# Minibinder variants against a 4Fe-4S ferredoxin-type domain-containing protein

The target is a 4Fe-4S ferredoxin-type domain-containing protein.

Target sequence: MTKIKHFRDKCIGCAYCVEIAPEFWKMNMEDGRCDLVGSARNRSWFELEIFQDEVERNRKVAAICPGKCIRIETK

Starting binder sequence: SQKLEELIMKKSKIFFKIIKILIQNPGASKDSELGSELESLFSQAKIVTEEILKEAPKSKRKKFKKQFELQDKVIEELKNQ

The two are predicted to dock like this:
């Protein structure tokens, strides 16, 4: 089971997540940060379970994120 | 508000262009064409940032200031690559 975790409060709004994976990430026009579409809030984290074929694109998003606010966790 | 949302969109587009130039072109600030484009984008970003802070409700201004300070730090780090 693989999960995207987004610490939205540290997102700086670079929009690379939207460029790489637009079906998962949308720019929120109220605060200029990205939303992880369909995610559930768990304290300060926004979490979304993803399928195996969705992992690579989001791992790329996590690696390039300049705010280092995106994690990909498997288990 | 609709005006604040428009300004936030505008800032995001400017910031994205800056970051894209710097990631794709090491030393861009020293290049005559890219350096001029970056300075124009920096000037536009400064103006839009001031407009956002003026338009934003008082409760949101601290968060915007923090976000924009982090953006500026990322820009400076990329310029030094």
């Amino acid at each position: 089971m693989t999960k995207i975790k987004h610490f939205r409060d540290k997102c700086i709004g670079c929009a690379y997540c939207v460029e790489i994976a637009p079906e998962f990430w949308k720019m929120n026009m109220e605060d200029g940060r990205c939303d992880l579409v369909g995610s559930a809030r768990n304290r300060s984290w926004f979490e979304l379970e993803i399928f195996q074929d969705e992992v690579e694109r989001n791992r790329k998003v996590a690696a390039i994120c300049p705010g280092k606010c995106i994690r990909i966790e498997t288990k | 508000s609709q005006k604040l949302e428009e300004l936030i969109m505008k800032k995001s587009k400017i910031f994205f262009k800056i970051i894209k130039i710097l990631i794709q072109n090491p030393g861009a600030s020293k290049d005559s064409e890219l350096g001029s484009e970056l300075e124009s984008l920096f000037s536009q970003a400064k103006i839009v940032t001031e407009e956002i802070l003026k338009e934003a409700p008082k409760s949101k201004r601290k968060k915007f200031k923090k976000q924009f300070e982090l953006q500026d730090k990322v820009i400076e780090e990329l310029k030094n690559q």

All structures and binding outcomes here are computed rather than measured.

## 1. Gln67 to Lys

Gln67, in the binder's third helix, hydrogen-bonds to the target backbone at Ile12 and Gly32 and rests against Ile12. Carrying Lys here, the binder is predicted to attach less firmly. The model cannot place this candidate reliably. A likely reason is that Lys, unlike the neutral Gln amide, cannot both donate and accept hydrogen bonds. The starting design stays.

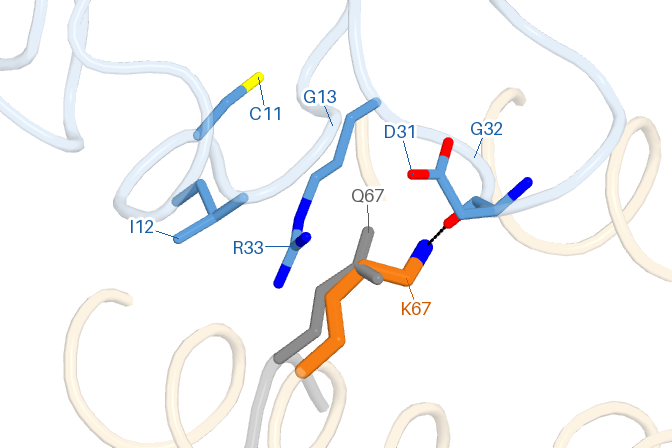
Binder Gln67 to Lys, with the old side chain in gray, the new one in orange and target residues, including Ile12, Gly32 and Arg33, in blue. Throughout, dashed lines are the polar contacts of just the one model drawn; some don't hold up in repeat predictions, and the text doesn't count them.

## 2. Phe16 to Leu

Phe16, in the binder's first helix, lies against target Tyr16 and Glu19. Given Leu, the model expects improved binding. Leu keeps the contact with target Tyr16, and binder Lys20 gains a salt bridge to target Glu19. The smaller side chain may leave room for this charge pair. This candidate becomes the best design so far.

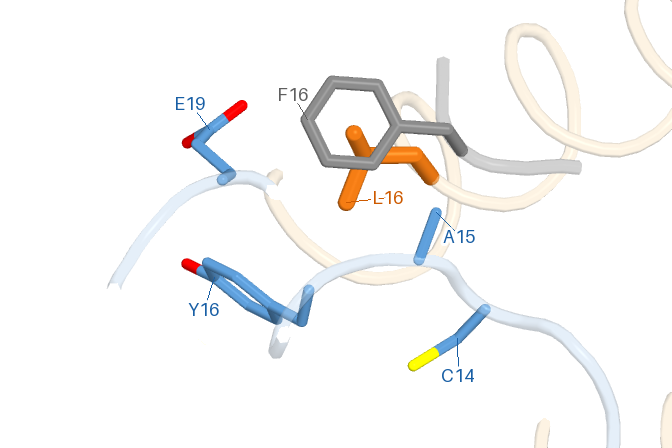
Binder Phe16 to Leu beside target Tyr16 and Glu19.

## 3. Lys20 to Leu

Besides forming that salt bridge, first-helix Lys20 leans on target Tyr16 and Glu19. Predicted affinity after the change to Leu: reduced. Leu finds no lasting contact, and binder Ile19 loses target Tyr16. A new salt bridge from binder Lys60 to target Glu30 apparently cannot make up for the lost reach and charge. Lys20 stays.

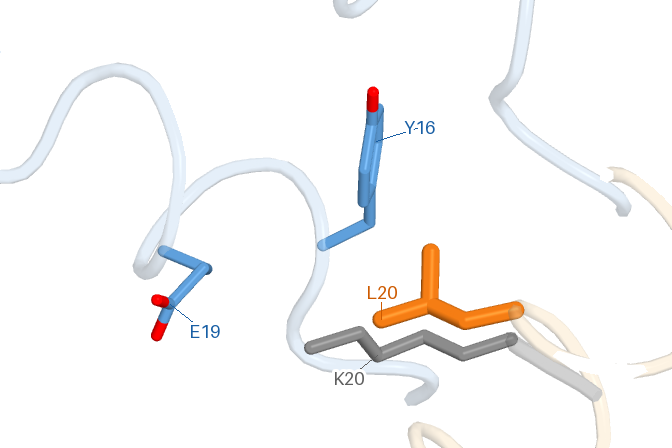
Binder Lys20 to Leu, shown with target Tyr16 and Glu19.

## 4. Gln67 to Arg

This candidate replaces the amide that bonds to the target's loop backbone with a large, charged guanidinium group. Arg67 versus the best design so far: much weaker predicted binding. No dependable complex emerges. As with Lys, a long cation may fit poorly here, particularly with target Arg33 nearby. Gln67 is retained.

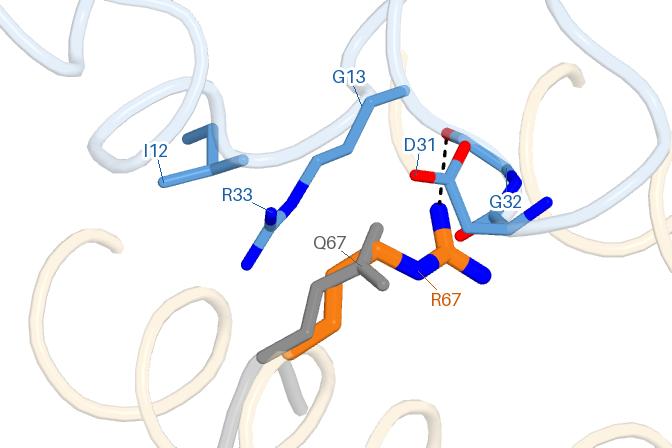
Binder Gln67 to Arg near target Ile12, Gly32 and Arg33.

## 5. Ser12 to Ile and Lys20 to Phe

In the first helix, Ser12 grazes target Gly13, Cys14 and Met27, while Lys20 pairs with target Glu19. As a result of these changes, predicted affinity falls. The new Ile meets target Met27 and Met29, and Phe lies on target Tyr16. Losing the salt bridge is a plausible cost, as in candidate 3, but the two effects cannot be separated. Neither change is kept.

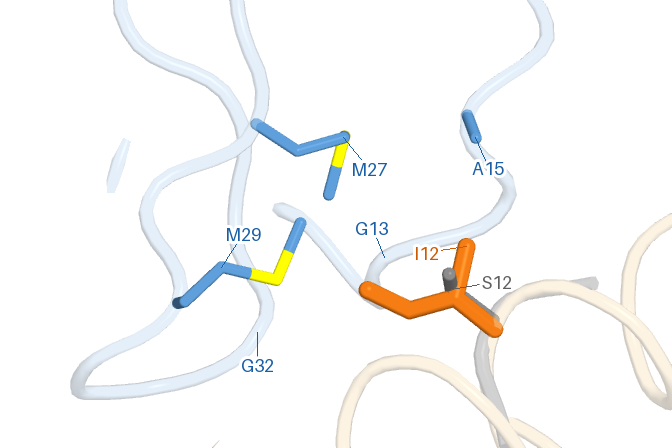
Binder Ser12 to Ile near target Gly13, Met27 and Met29.

## 6. Glu5 to Val and Leu16 to Tyr

Glu5, early in the first helix, touches target Met29, and binder Leu16 touches target Tyr16. With this pair of changes, the candidate is predicted to fall far short of the best design so far. Its placement is too uncertain for contacts to explain the result or single out either change. Both are dropped.

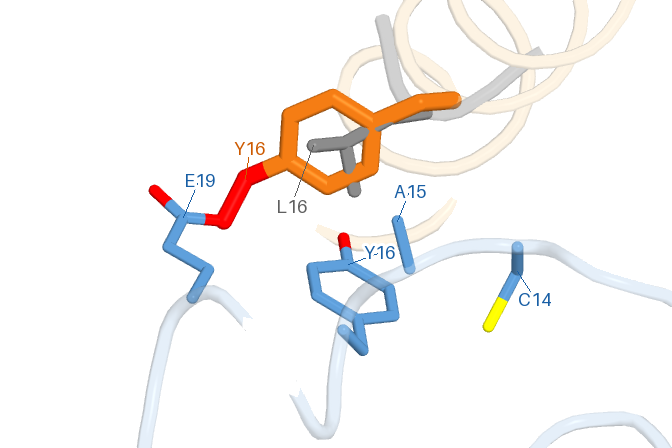
Binder Leu16 to Tyr beside target Tyr16 and Glu19.

## 7. Glu77 to Asp

Glu77, in the third helix, has no consistent contact with the target. Carrying Asp, the binder is expected to attach about as firmly. Asp makes no lasting contact either, so shortening this side chain while keeping its charge probably leaves the interface alone. Glu77 stays.

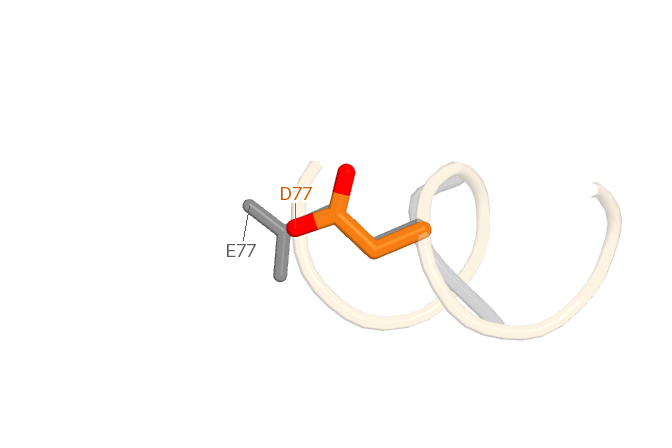
Binder Glu77 to Asp, with no target residue close enough to draw.

## 8. Glu5 to Lys

This change reverses the charge of a first-helix residue that rests on target Met29. Given Lys5, the model expects essentially unaltered binding. Lys keeps that contact and adds a salt bridge to target Glu30. Competition from water may leave the pair with little net value. The change is not adopted.

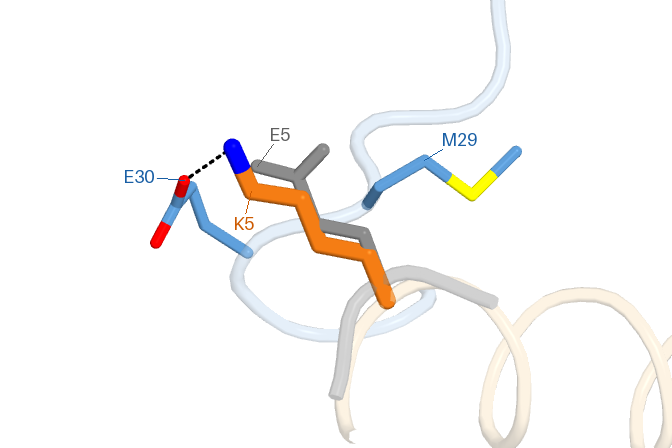
Binder Glu5 to Lys beside target Met29 and Glu30.

## 9. Lys63 to Tyr

Third-helix Lys63 only brushes target Arg33. Predicted affinity after the change to Tyr: about the same. Tyr lies against target Asp31 and Arg33, hydrogen-bonding to the Asp31 backbone and to Arg33. Meanwhile, binder Gln67 lets go of target Ile12 and bonds to the Asp31 backbone, so gains and losses may cancel. Lys63 stays.

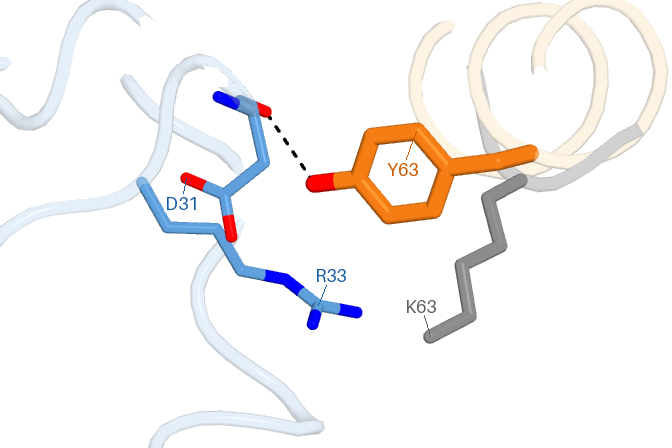
Binder Lys63 to Tyr beside target Asp31 and Arg33.

## 10. Ile19 to Leu

Ile19, in the first helix, sits against target Tyr16. Leu19 versus the best design so far: roughly equivalent in the model. Leu reaches target Cys14 as well as Tyr16, but probably buries a similar amount of nonpolar surface, being the same size as Ile. The change is not carried forward.

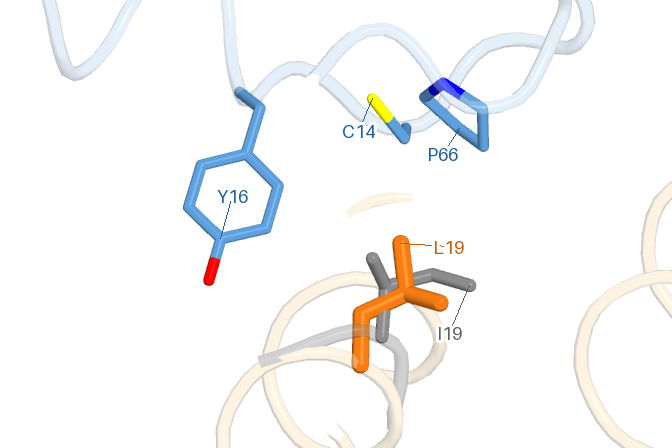
Binder Ile19 to Leu among target Cys14, Tyr16 and Pro66.

## 11. Ile8 to Met

First-helix Ile8 presses against target Met29. As a result of the change to Met, computed affinity drops. The new side chain only skims target Met29, Asp31 and Gly32. Binder Gln67 trades its bond to the target's Gly32 backbone for bonds to the Cys11 backbone and Arg33, and binder Lys60 pairs with target Glu30. Flexible Met probably packs less snugly than Ile, which stays.

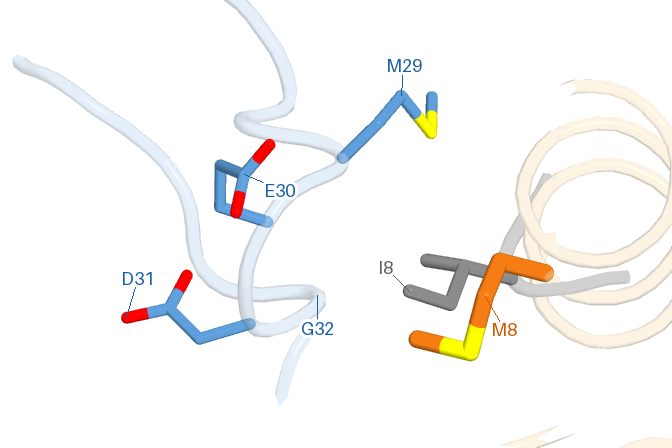
Binder Ile8 to Met near target Met29, Asp31 and Gly32.

## 12. Ile8 to Val and Lys60 to Asn

Binder Ile8 contacts target Met29, while third-helix Lys60 just reaches target Glu30. With these changes, the candidate is predicted to underperform the best design so far. Val still meets Met29, and Asn rests on Glu30.

Elsewhere, binder Met9 shifts from target Met29 to Met27, and binder Lys63 engages target Glu30 and Asp31. Binder Ile19 loses target Tyr16, and binder Gln67 loses its bond to target Gly32. This rearrangement may be the cost, though neither change can be blamed alone. Both are dropped.

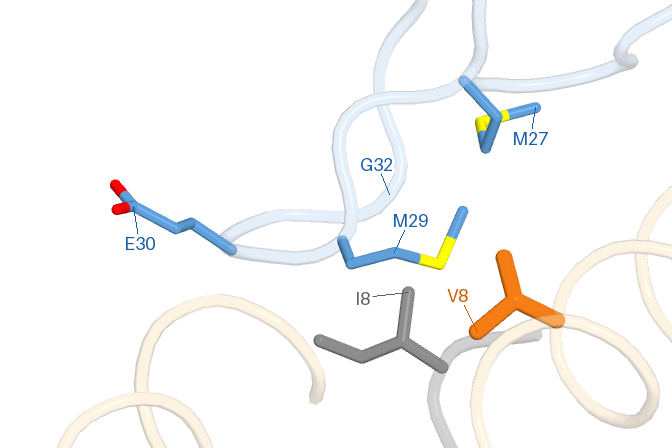
Binder Ile8 to Val near target Met27, Met29 and Glu30.

## 13. Glu5 to Tyr and Met9 to Asp

Both original residues touch target Met29 from the first helix. Carrying Tyr5 and Asp9, the binder is predicted to attach with about equal firmness. Both replacements keep that contact. Tyr also touches and hydrogen-bonds to target Glu30, which gains a salt bridge with binder Lys60. These positions may be tolerant, or the changes may offset each other. Neither is kept.

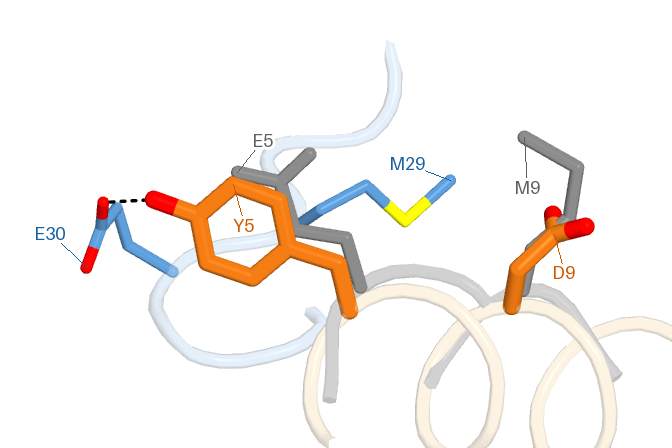
Binder Glu5 to Tyr and Met9 to Asp beside target Met29 and Glu30.

## 14. Ser12 to Glu and Lys60 to Arg

Binder Ser12 lightly contacts target Gly13, Cys14 and Met27, and binder Lys60 grazes target Glu30. Given both changes, the model expects greatly diminished binding. It settles on no reliable arrangement. A larger, charged residue at binder position 12 could crowd the target loop, but Arg60 may also contribute. Both are discarded.

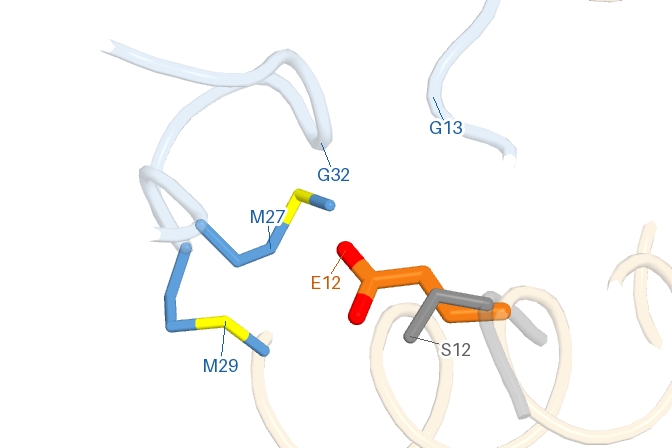
Binder Ser12 to Glu near target Gly13, Met27 and Met29.

## 15. Leu16 to Met and Val74 to Met

Binder Leu16 rests on target Tyr16, and third-helix Val74 on target Ile12. Predicted affinity after both become Met: sharply reduced. The bound geometry is uncertain, so contacts offer no explanation. Longer, more flexible side chains might disturb either hydrophobic patch. Leu16 and Val74 stay.

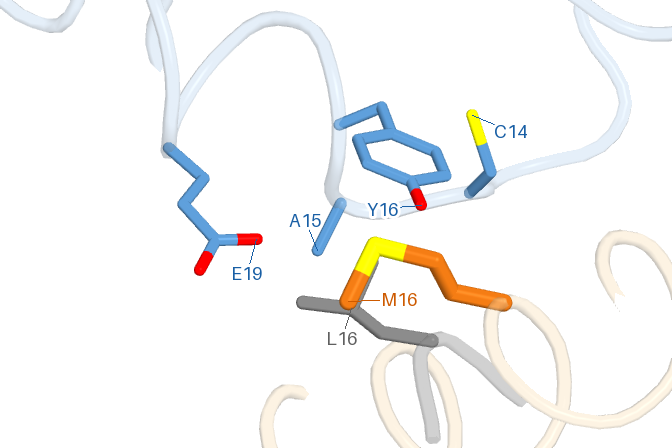
Binder Leu16 to Met beside target Tyr16 and Glu19.

## 16. Ile19 to Val and Leu70 to Glu

Binder Ile19 touches target Tyr16, and third-helix Leu70 touches target Ile12. This pair of changes versus the best design so far: stronger predicted binding. Val nestles against target Cys14, Tyr16 and Pro66, while Glu only brushes target Asp9.

Binder Ser12 gains a hydrogen bond to the backbone of target Gly13, which binder Phe15 no longer touches. Binder Gln67 leaves target Ile12, bonds to the target's Asp31 backbone and rests on its Arg33. The helices may be settling into a better fit, although neither change can take sole credit. Both are carried forward.

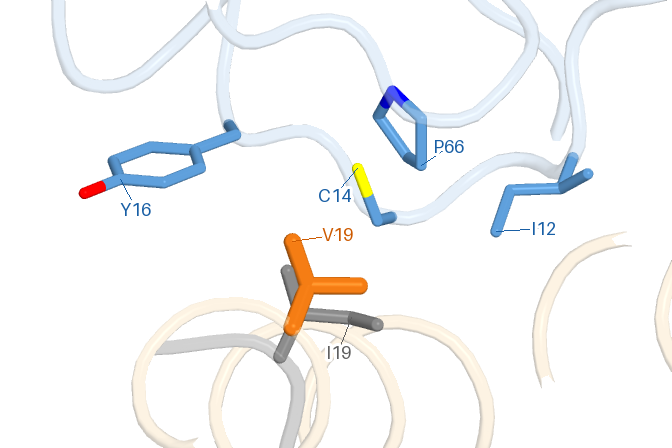
Binder Ile19 to Val among target Cys14, Tyr16 and Pro66.

## 17. Ser12 to Asn and Gln67 to Arg

Binder Ser12 and Gln67 now bond to the target backbone at Gly13 and Asp31, and touch target Met27 and Arg33, respectively. As a result of replacing both, much predicted affinity is lost. The model finds no trustworthy placement. Arg67 was very costly alone in candidate 4 and may suffice to explain this, leaving the effect of Asn unknown. Neither is kept.

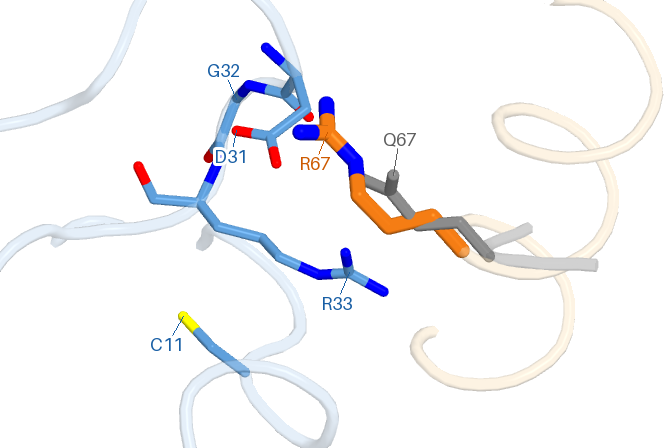
Binder Gln67 to Arg, laid onto the earlier design's pose, near target Asp31, Gly32 and Arg33.

## 18. Leu16 to Tyr

First-helix Leu16 lies against target Tyr16. With this single change, the candidate is predicted to trail the best design so far by a wide margin. The new Tyr contacts target Tyr16 and Glu19 and hydrogen-bonds to Glu19, but binder Lys20 loses its salt bridge. That bridge was also absent with Phe16, suggesting that an aromatic ring here obstructs the pair. Leu16 stays.

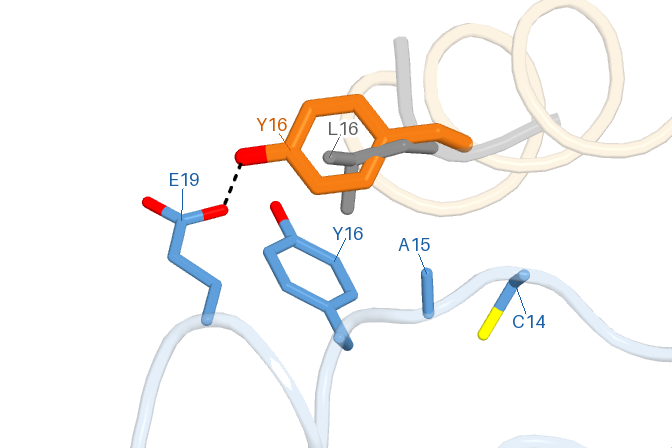
Binder Leu16 to Tyr, shown with target Cys14, Ala15, Tyr16 and Glu19.

## 19. Ile75 to Leu

Third-helix Ile75 makes only glancing contact with target Ile12. Carrying Leu, the binder is predicted to attach more firmly. Leu now sits against target Ile12, probably because branching farther from the backbone brings its methyl groups within reach. The change is kept.

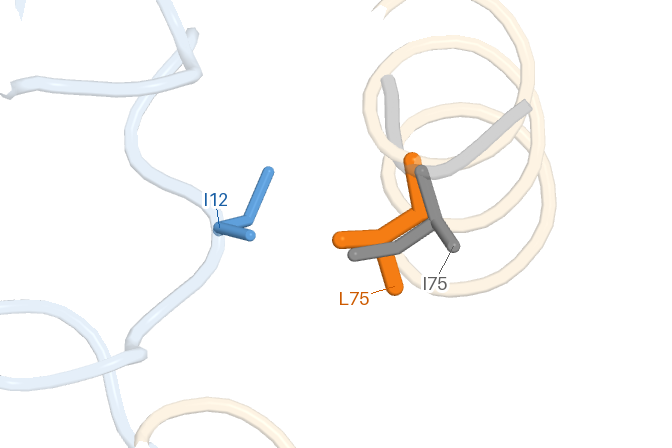
Binder Ile75 to Leu beside target Ile12.

## The final design and what the target favors

Candidate 19 is the best overall, with far better predicted binding than the start and a confidently modelled interface. It carries Phe16 to Leu, Ile19 to Val, Leu70 to Glu and Ile75 to Leu.

Final binder sequence: SQKLEELIMKKSKIFLKIVKILIQNPGASKDSELGSELESLFSQAKIVTEEILKEAPKSKRKKFKKQFEEQDKVLEELKNQ

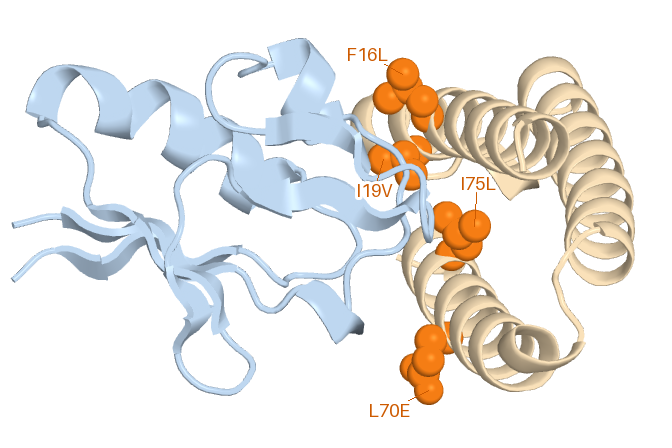
The whole final complex, with the target in pale blue, the binder in pale orange and side chains that differ from the start as orange spheres.

The predictions favor well-fitted nonpolar side chains at three patches. Binder Phe15, Leu16, Val19 and Ile23 cover the surface formed by target Cys14, Tyr16, Ile64 and Pro66. Binder Val74 and Leu75 meet the target's loop residue Ile12. Binder Ile8 holds target Met29, helped by positions 5 and 9, which appear more tolerant.

Around these patches, the model favors neutral polar residues that bond to the target's loop backbone: binder Ser12, Gln67 and Gln71 reach target Gly13, Asp31 and Ile12, respectively. It also favors Lys at binder position 20, paired with target Glu19, whereas added salt bridges to target Glu30 bring no evident benefit.

On the binder, the predictions argue against Lys or Arg at 67, aromatic rings at 16, Met at 8 and hydrophobic replacements for Lys20. Larger residues at 12, Val at 8 and Met at 16 or 74 also look unfavorable, though each was tried only alongside another change.